The target is a Spore coat protein U domain-containing protein from Lysobacter.

Target sequence: MNRFALSSSSAALTLAIAVALGAAPQAAHANYKTSTGSACLAYGNSTTPDELLYLVNGIRPRYDTDEYILCNFVVDSENGWYNAANSATLSMYFKAGNIDAPVTCTATAGSAYMYGVLTYSAAQTIPATLSSTLTMSGMTSPGSYSWAPFNVNCKLPAKATLARMVLNELGPV

Starting nanobody, numbered sequentially along the chain: QVQLQESGGGLVQAGGSLRLSCAASGSDVSLFFITWYRQAPGKQREWVATMAPSGSILYASSVEGRFTLSRDNAKNTVYLQMNSLKPEDTAVYYCNLQFPYFDYWGQGTQVTVSS

This is the structural model for those sequences.
Amino acid sequence: MNRFALSSSSAALTLAIAVALGAAPQAAHANYKTSTGSACLAYGNSTTPDELLYLVNGIRPRYDTDEYILCNFVVDSENGWYNAANSATLSMYFKAGNIDAPVTCTATAGSAYMYGVLTYSAAQTIPATLSSTLTMSGMTSPGSYSWAPFNVNCKLPAKATLARMVLNELGPV
Amino acid sequence: QVQLQESGGGLVQAGGSLRLSCAASGSDVSLFFITWYRQAPGKQREWVATMAPSGSILYASSVEGRFTLSRDNAKNTVYLQMNSLKPEDTAVYYCNLQFPYFDYWGQGTQVTVSS
Repeated sequence: MNRFALSSSSAALTLAIAVALGAAPQAAHANYKTSTGSACLAYGNSTTPDELLYLVNGIRPRYDTDEYILCNFVVDSENGWYNAANSATLSMYFKAGNIDAPVTCTATAGSAYMYGVLTYSAAQTIPATLSSTLTMSGMTSPGSYSWAPFNVNCKLPAKATLARMVLNELGPV
Repeated sequence: QVQLQESGGGLVQAGGSLRLSCAASGSDVSLFFITWYRQAPGKQREWVATMAPSGSILYASSVEGRFTLSRDNAKNTVYLQMNSLKPEDTAVYYCNLQFPYFDYWGQGTQVTVSS
């Protein structure tokens, strides 16, 4: 007659253990998406095909002028980027150009047709002889909007190459 | 339409100071990247300093520690304070306001540093 009480206790213990262990797999939600600068488009006054040099692994101004680029990203967070624990970080990796120059970028998260947009701006020096990284951290988007779009526009200085972009979404995907 | 008016240039002796101003109309300067460039005769345009909309500031290594970029949002005006001026700082200084796909430029103000 006592086997039924033990079975009930074993089932409850098994469920509690599964819940505790299940939290560990859910804690590993960082989701890196990488792309090269060659995925970016000419933007604004940089609209002719020959102003930008599209490389296998990057994008660079073809001439000795600064050029505007627009980069779009795949976003797959389940509930959008609504707080610090469910935010995004973008890292953009630049190769040296031959002079010290700034890169300036504005990110736009969300859609004007839904809950609006939030913008994030960052600047970084690209030293003449060294690689550099521009990072935007803790980015959120308006509302609890699944798959809200994300893009970045940059003024890329002459001779500098945007090589790699990494989007890290911290929330559920 | 965004318009920029620069002022504050002039002649100064080495070791002296000048403050350049860039007054904007037609838009709020706090929404844009603000950059000072300079160009000496016969040389390429040189980056001096950039302020992001967030207020973060970058300086070129040639001016860091001597120049200070600031913004007064109430006056819609950007300032470049130039201290410890050297003859190599002699140039036309241009204010630039970066919009998403093109720039607005001032006409430039001459800075001349005598030895």

All structures and outcomes here are computed predictions, and no binding was measured.

Problem: After replacing the binder's Y with F at position 101, in CDR3, how well does it bind?

Solution: Probably about as well as before. Either ring lies against target Y43 and G44, and the backbone hydrogen bond to target N45 persists, so the hydroxyl appears dispensable. The starting design remains the running best.

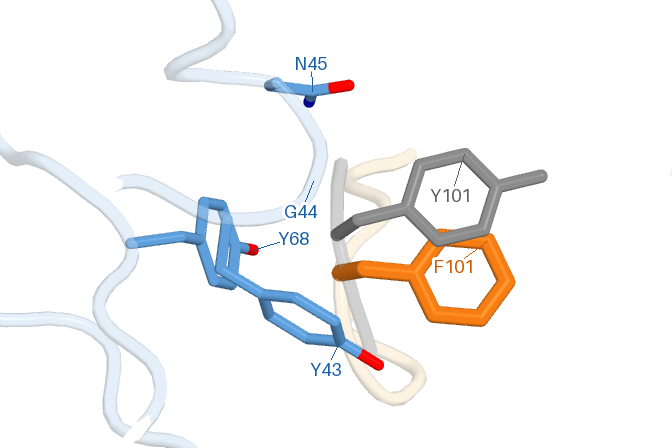
Y to F at position 101 near target Y43, G44, N45 and Y68, with the old side chain gray, the new one orange and target residues blue. The close-ups each come from a single predicted structure, whose polar contacts are dashed; a bond that most other predictions lack is treated as absent in the text.

Problem: Does combining L to I at position 58, in CDR2, with Y to S at position 101 damage the interface?

Solution: No, it likely benefits binding. I58 keeps leucine's contacts with target A123 and Q124 and adds P102. The small S101 gives up target G44 but retains Y43 and the backbone bond to N45. Isoleucine's branching may fit better, but this round cannot separate the two replacements. Both are carried forward.

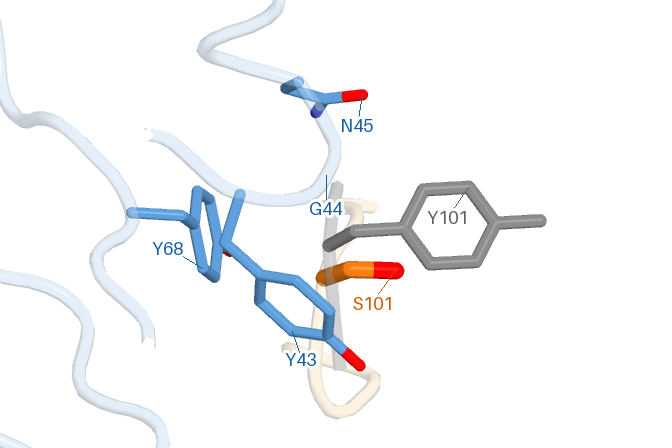
Y to S at position 101, with target Y43, G44, N45 and Y68.

Problem: Is binding preserved with F to G at position 33, in CDR1?

Solution: No, it is predicted to fall sharply. F33 covers target T104, C105, S121, A122 and A123, whereas glycine makes no lasting contact. Binder A52 and S54 gain interactions with target S121, but binder S61 loses its hydrogen bond to target D100, and binder S101 leaves target Y43. Removing the ring seems to unsettle the wider interface. F33 stays.

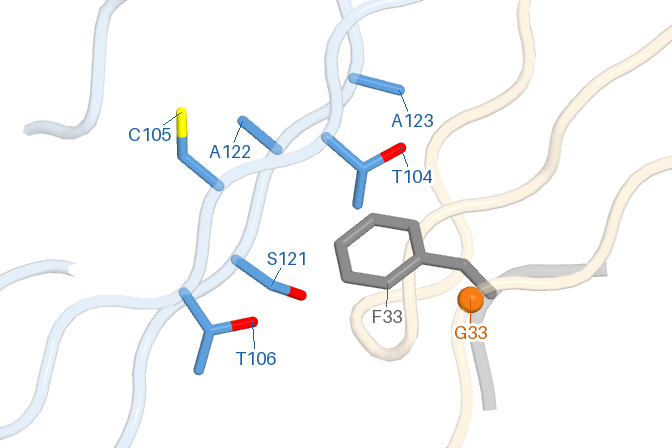
F to G at position 33, with target T104 to T106 and S121 to A123.

Problem: Is F to T at position 33 bad news for binding?

Solution: Yes, the prediction is very bad news, and the model cannot place the binder reliably. Threonine is small and polar, and probably cannot span the five target residues beneath the ring. The running best stands.

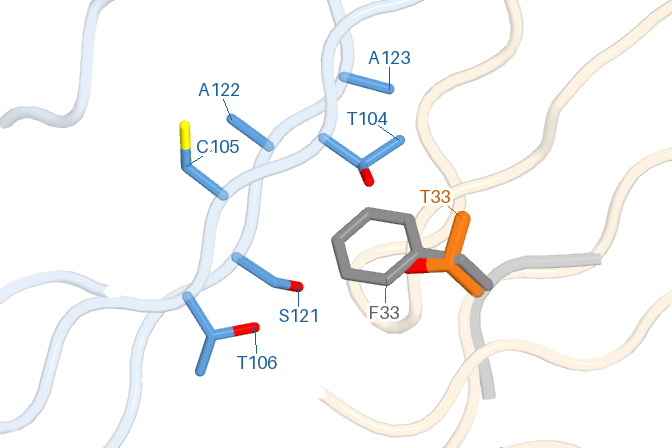
F to T at position 33, with target T104 to T106 and S121 to A123.

Problem: Is the variant with D to R at position 103, in CDR3, worse at binding than the running best?

Solution: Yes, it is predicted to be worse. D103 hydrogen-bonds to target Y68 and forms a salt bridge with K155. Arginine touches Y68 and bonds to target S46, but loses both original interactions, and nearby contacts shift. A positive charge probably sits poorly beside the lysine. The replacement is dropped.

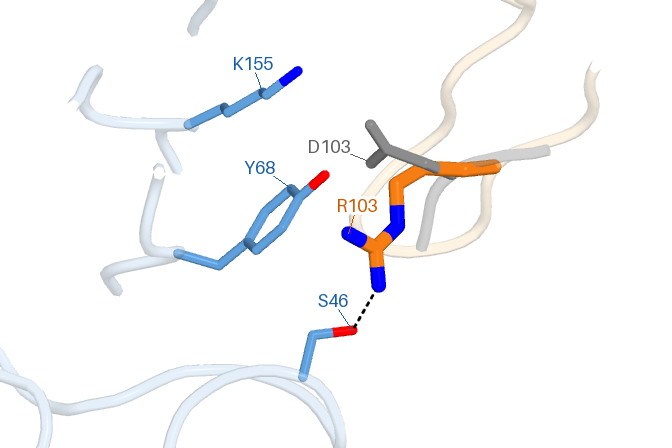
D to R at position 103, with target S46, Y68 and K155.

Problem: After D to E at position 103, how well does the binder bind?

Solution: Probably better than before. Glutamate preserves the hydrogen bond to target Y68 and the salt bridge to K155. It also rests against Y68, as binder S101 now does. The extra methylene seems to add packing while keeping the charge within reach. E103 joins the running best.

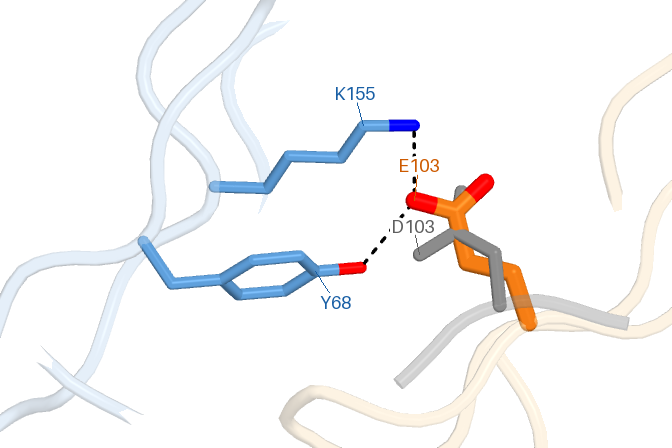
D to E at position 103, with target Y68 and K155.

Problem: Does P to Y at position 53, in CDR2, damage the interface?

Solution: Yes, binding likely suffers. Proline touches only target S121. Tyrosine keeps that contact, adds T106 and forms hydrogen bonds with both, while binder F33 loses target A123. These gains do not explain the decline, though disturbing F33 or losing proline's rigidity might. P53 is retained.

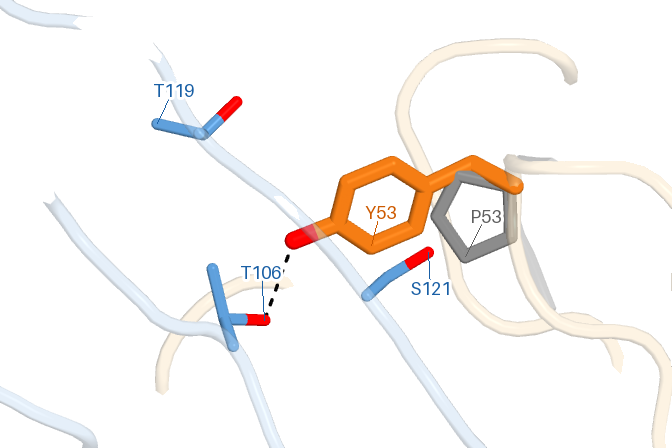
P to Y at position 53, with target T106, T119 and S121.

Problem: Is binding preserved with Y to T at position 59, in CDR2?

Solution: Yes, it is predicted to be essentially preserved. Both residues only graze target T125, so the ring probably contributes little to the interface. The running best keeps Y59.

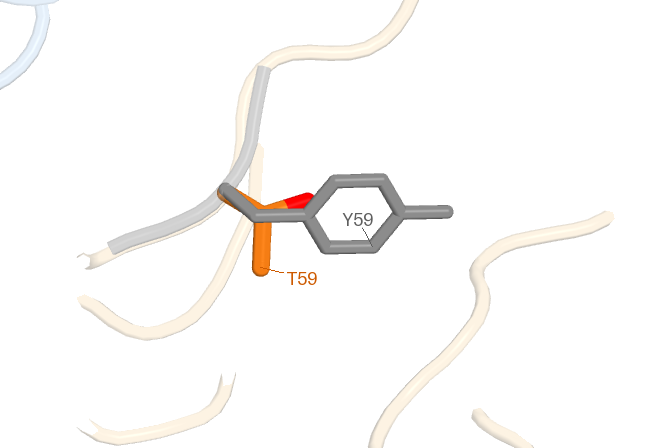
Y to T at position 59, with no target residue close enough to draw.

Problem: In CDR2, is T to I at position 50 together with A to Y at position 52 bad news for binding?

Solution: Yes, a large loss is predicted, with no dependable binding arrangement. T50 lightly brushes target P102, T104 and A123, and A52 sits against target A122. Larger side chains may crowd this surface, but neither replacement can be blamed individually. Both are discarded.

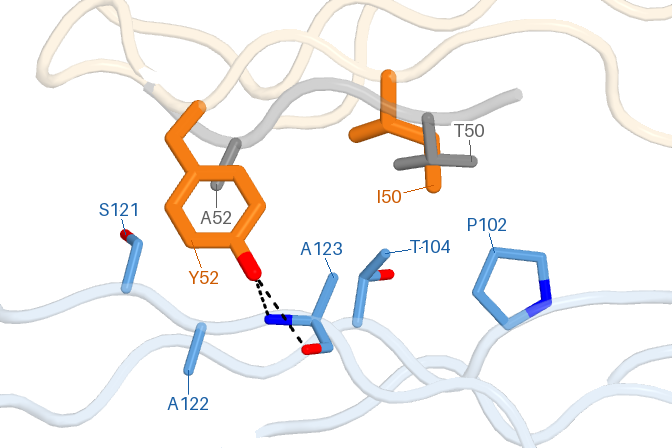
T to I at position 50 and A to Y at position 52, with target P102, T104 and S121 to A123.

Problem: Is the variant with F to I at position 33 worse at binding than the running best?

Solution: Yes, it is expected to be much worse. Isoleucine reaches target T104 and S121 but misses C105, A122 and A123. Hydrophobicity alone apparently cannot substitute for a broad, flat ring. F33 remains.

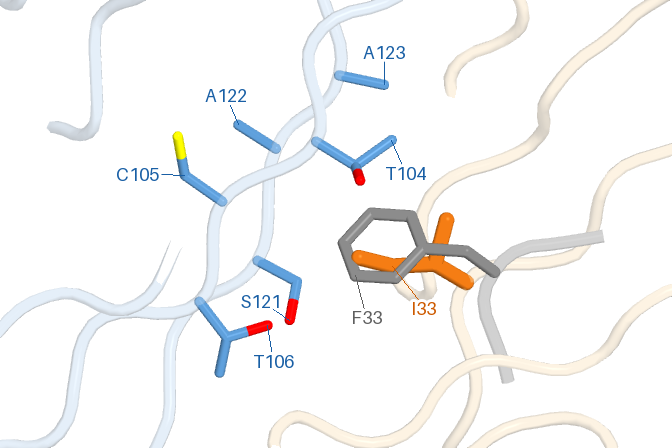
F to I at position 33, with target T104 to T106 and S121 to A123.

Problem: After E to Y at position 103, how well does the binder bind?

Solution: Probably far less well than before, and its placement becomes uncertain. Neutral tyrosine cannot reproduce glutamate's salt bridge to target K155, and its bulk may fit badly beside target Y68. As with arginine, giving up the acid appears costly. E103 stays.

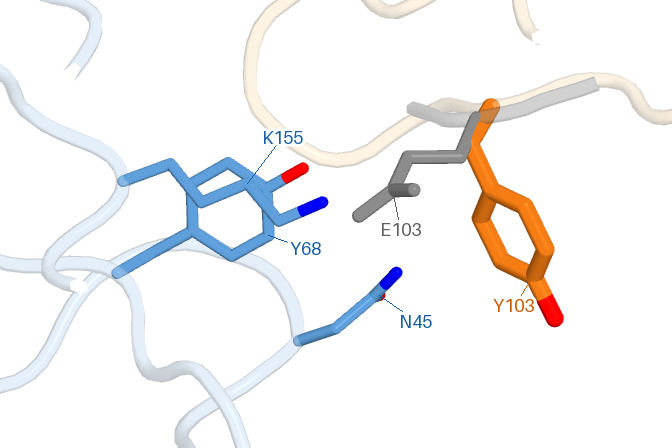
E to Y at position 103, laid onto the earlier design's pose, with target N45, Y68 and K155.

Problem: Does F to L at position 33 damage the interface?

Solution: Yes, binding likely suffers, though less severely than with the other replacements here. Leucine retains only target T104 and S121. Binder P100 gains target T106, but binder I58 and Q98 lose target P102 and K155, respectively. Incomplete coverage again seems the problem, although the contacts do not explain why leucine fares better than isoleucine. The running best is unchanged.

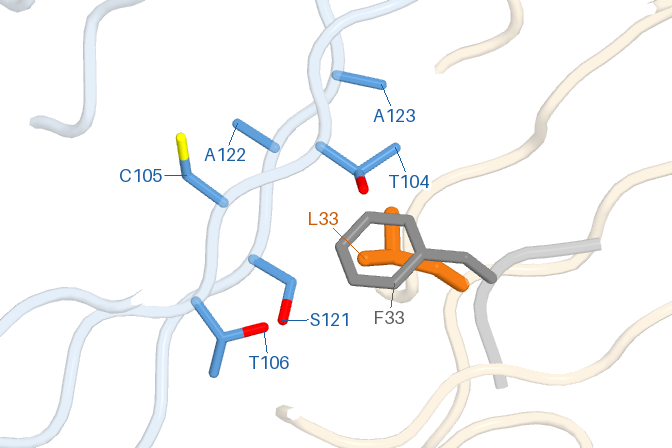
F to L at position 33, with target T104 to T106 and S121 to A123.

Problem: Is binding preserved with P to F at position 100, in CDR3?

Solution: It is predicted to be preserved and improved. Proline only skims target Y43, Y68 and N153, whereas phenylalanine settles against T106 and N153. The larger ring probably covers strand surface that proline left open. F100 is carried forward.

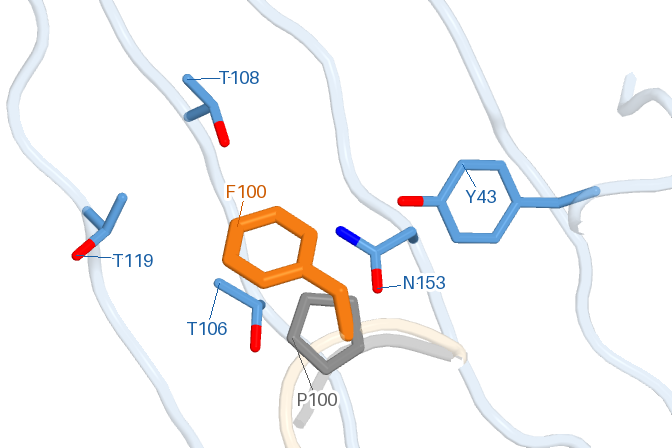
P to F at position 100, with target Y43, T106, T108, T119 and N153.

Problem: Is T to R at position 50 together with F to T at position 100 bad news for binding?

Solution: Yes, binding is expected to drop greatly, and no reliable complex emerges. Arginine brings bulk and charge where T50 lay lightly against target P102, T104 and A123. Threonine removes the ring that met target T106 and N153. Either or both could be responsible, and neither is kept.

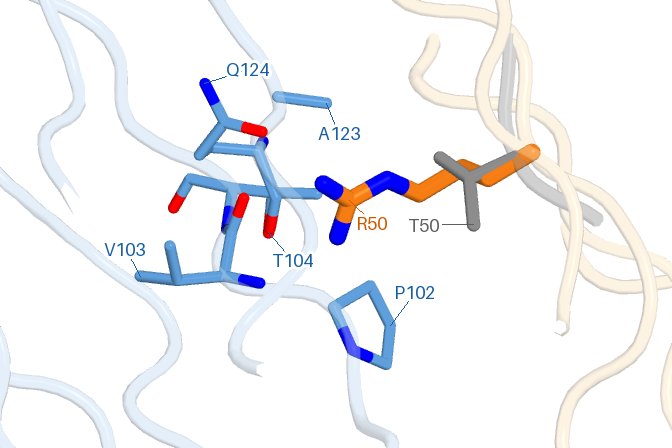
T to R at position 50, laid onto the earlier design's pose, with target P102, V103, T104, A123 and Q124.

Problem: Is the variant with Y to F at position 59 worse at binding than the running best?

Solution: No, the predictions are comparable. Phenylalanine, like tyrosine and threonine, has only marginal contact with target T125, suggesting a tolerant position at the interface's edge. Y59 remains.

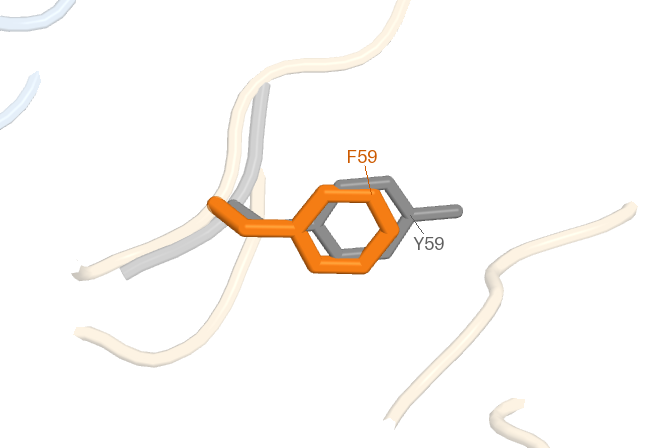
Y to F at position 59, with no target residue close enough to draw.

Problem: After S to R at position 101, how well does the binder bind?

Solution: Probably about as well as before. Arginine keeps serine's contacts with target Y43 and Y68 and adds S46, without evident benefit. This position seems to accommodate very different side chains. S101 stays.

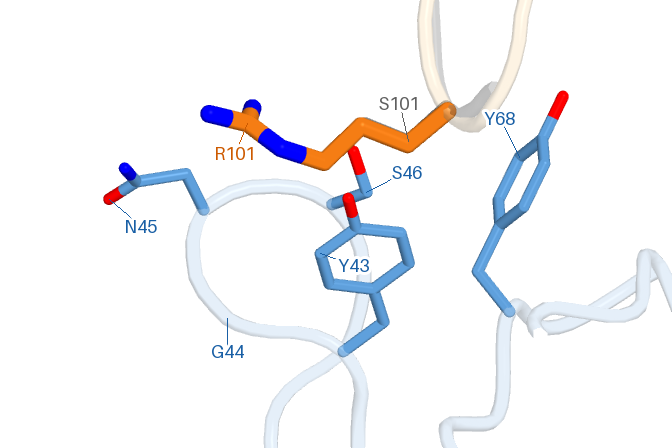
S to R at position 101, with target Y43 to S46 and Y68.

The best design overall carries L to I at position 58, P to F at position 100, Y to S at position 101 and D to E at position 103. It is predicted to bind far better than the start, with a confidently modelled interface.

Final sequence: QVQLQESGGGLVQAGGSLRLSCAASGSDVSLFFITWYRQAPGKQREWVATMAPSGSIIYASSVEGRFTLSRDNAKNTVYLQMNSLKPEDTAVYYCNLQFFSFEYWGQGTQVTVSS

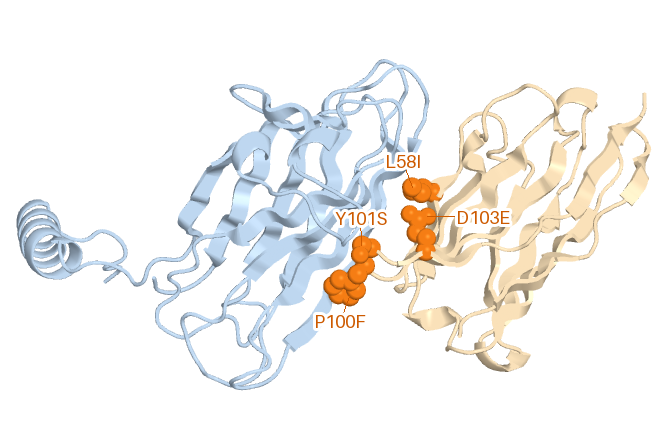
The final complex, with the target pale blue, the binder pale orange and side chains that differ from the start as orange spheres.

Against this target, the predictions favor phenylalanine at binder position 33, spanning target T104, C105 and S121 to A123, and another at position 100, against target T106 and N153. They favor an acid at position 103, preferably glutamate, to engage target Y68 and K155. I58 supplies hydrophobic contact with target P102, A123 and Q124, though its benefit appeared only alongside S101.

Three binder residues that were never varied also support the modelled interface. W47 lies against target D100 to P102 and T125, S61 hydrogen-bonds to target D100, and Q98 bonds to target T104 while touching Y68 and K155.

Binder positions 59 and 101 look tolerant. The predictions argue against smaller side chains at 33, arginine or tyrosine at 103, and tyrosine in place of P53. They also favor leaving T50 and A52 small, though larger residues there were tried only in paired replacements.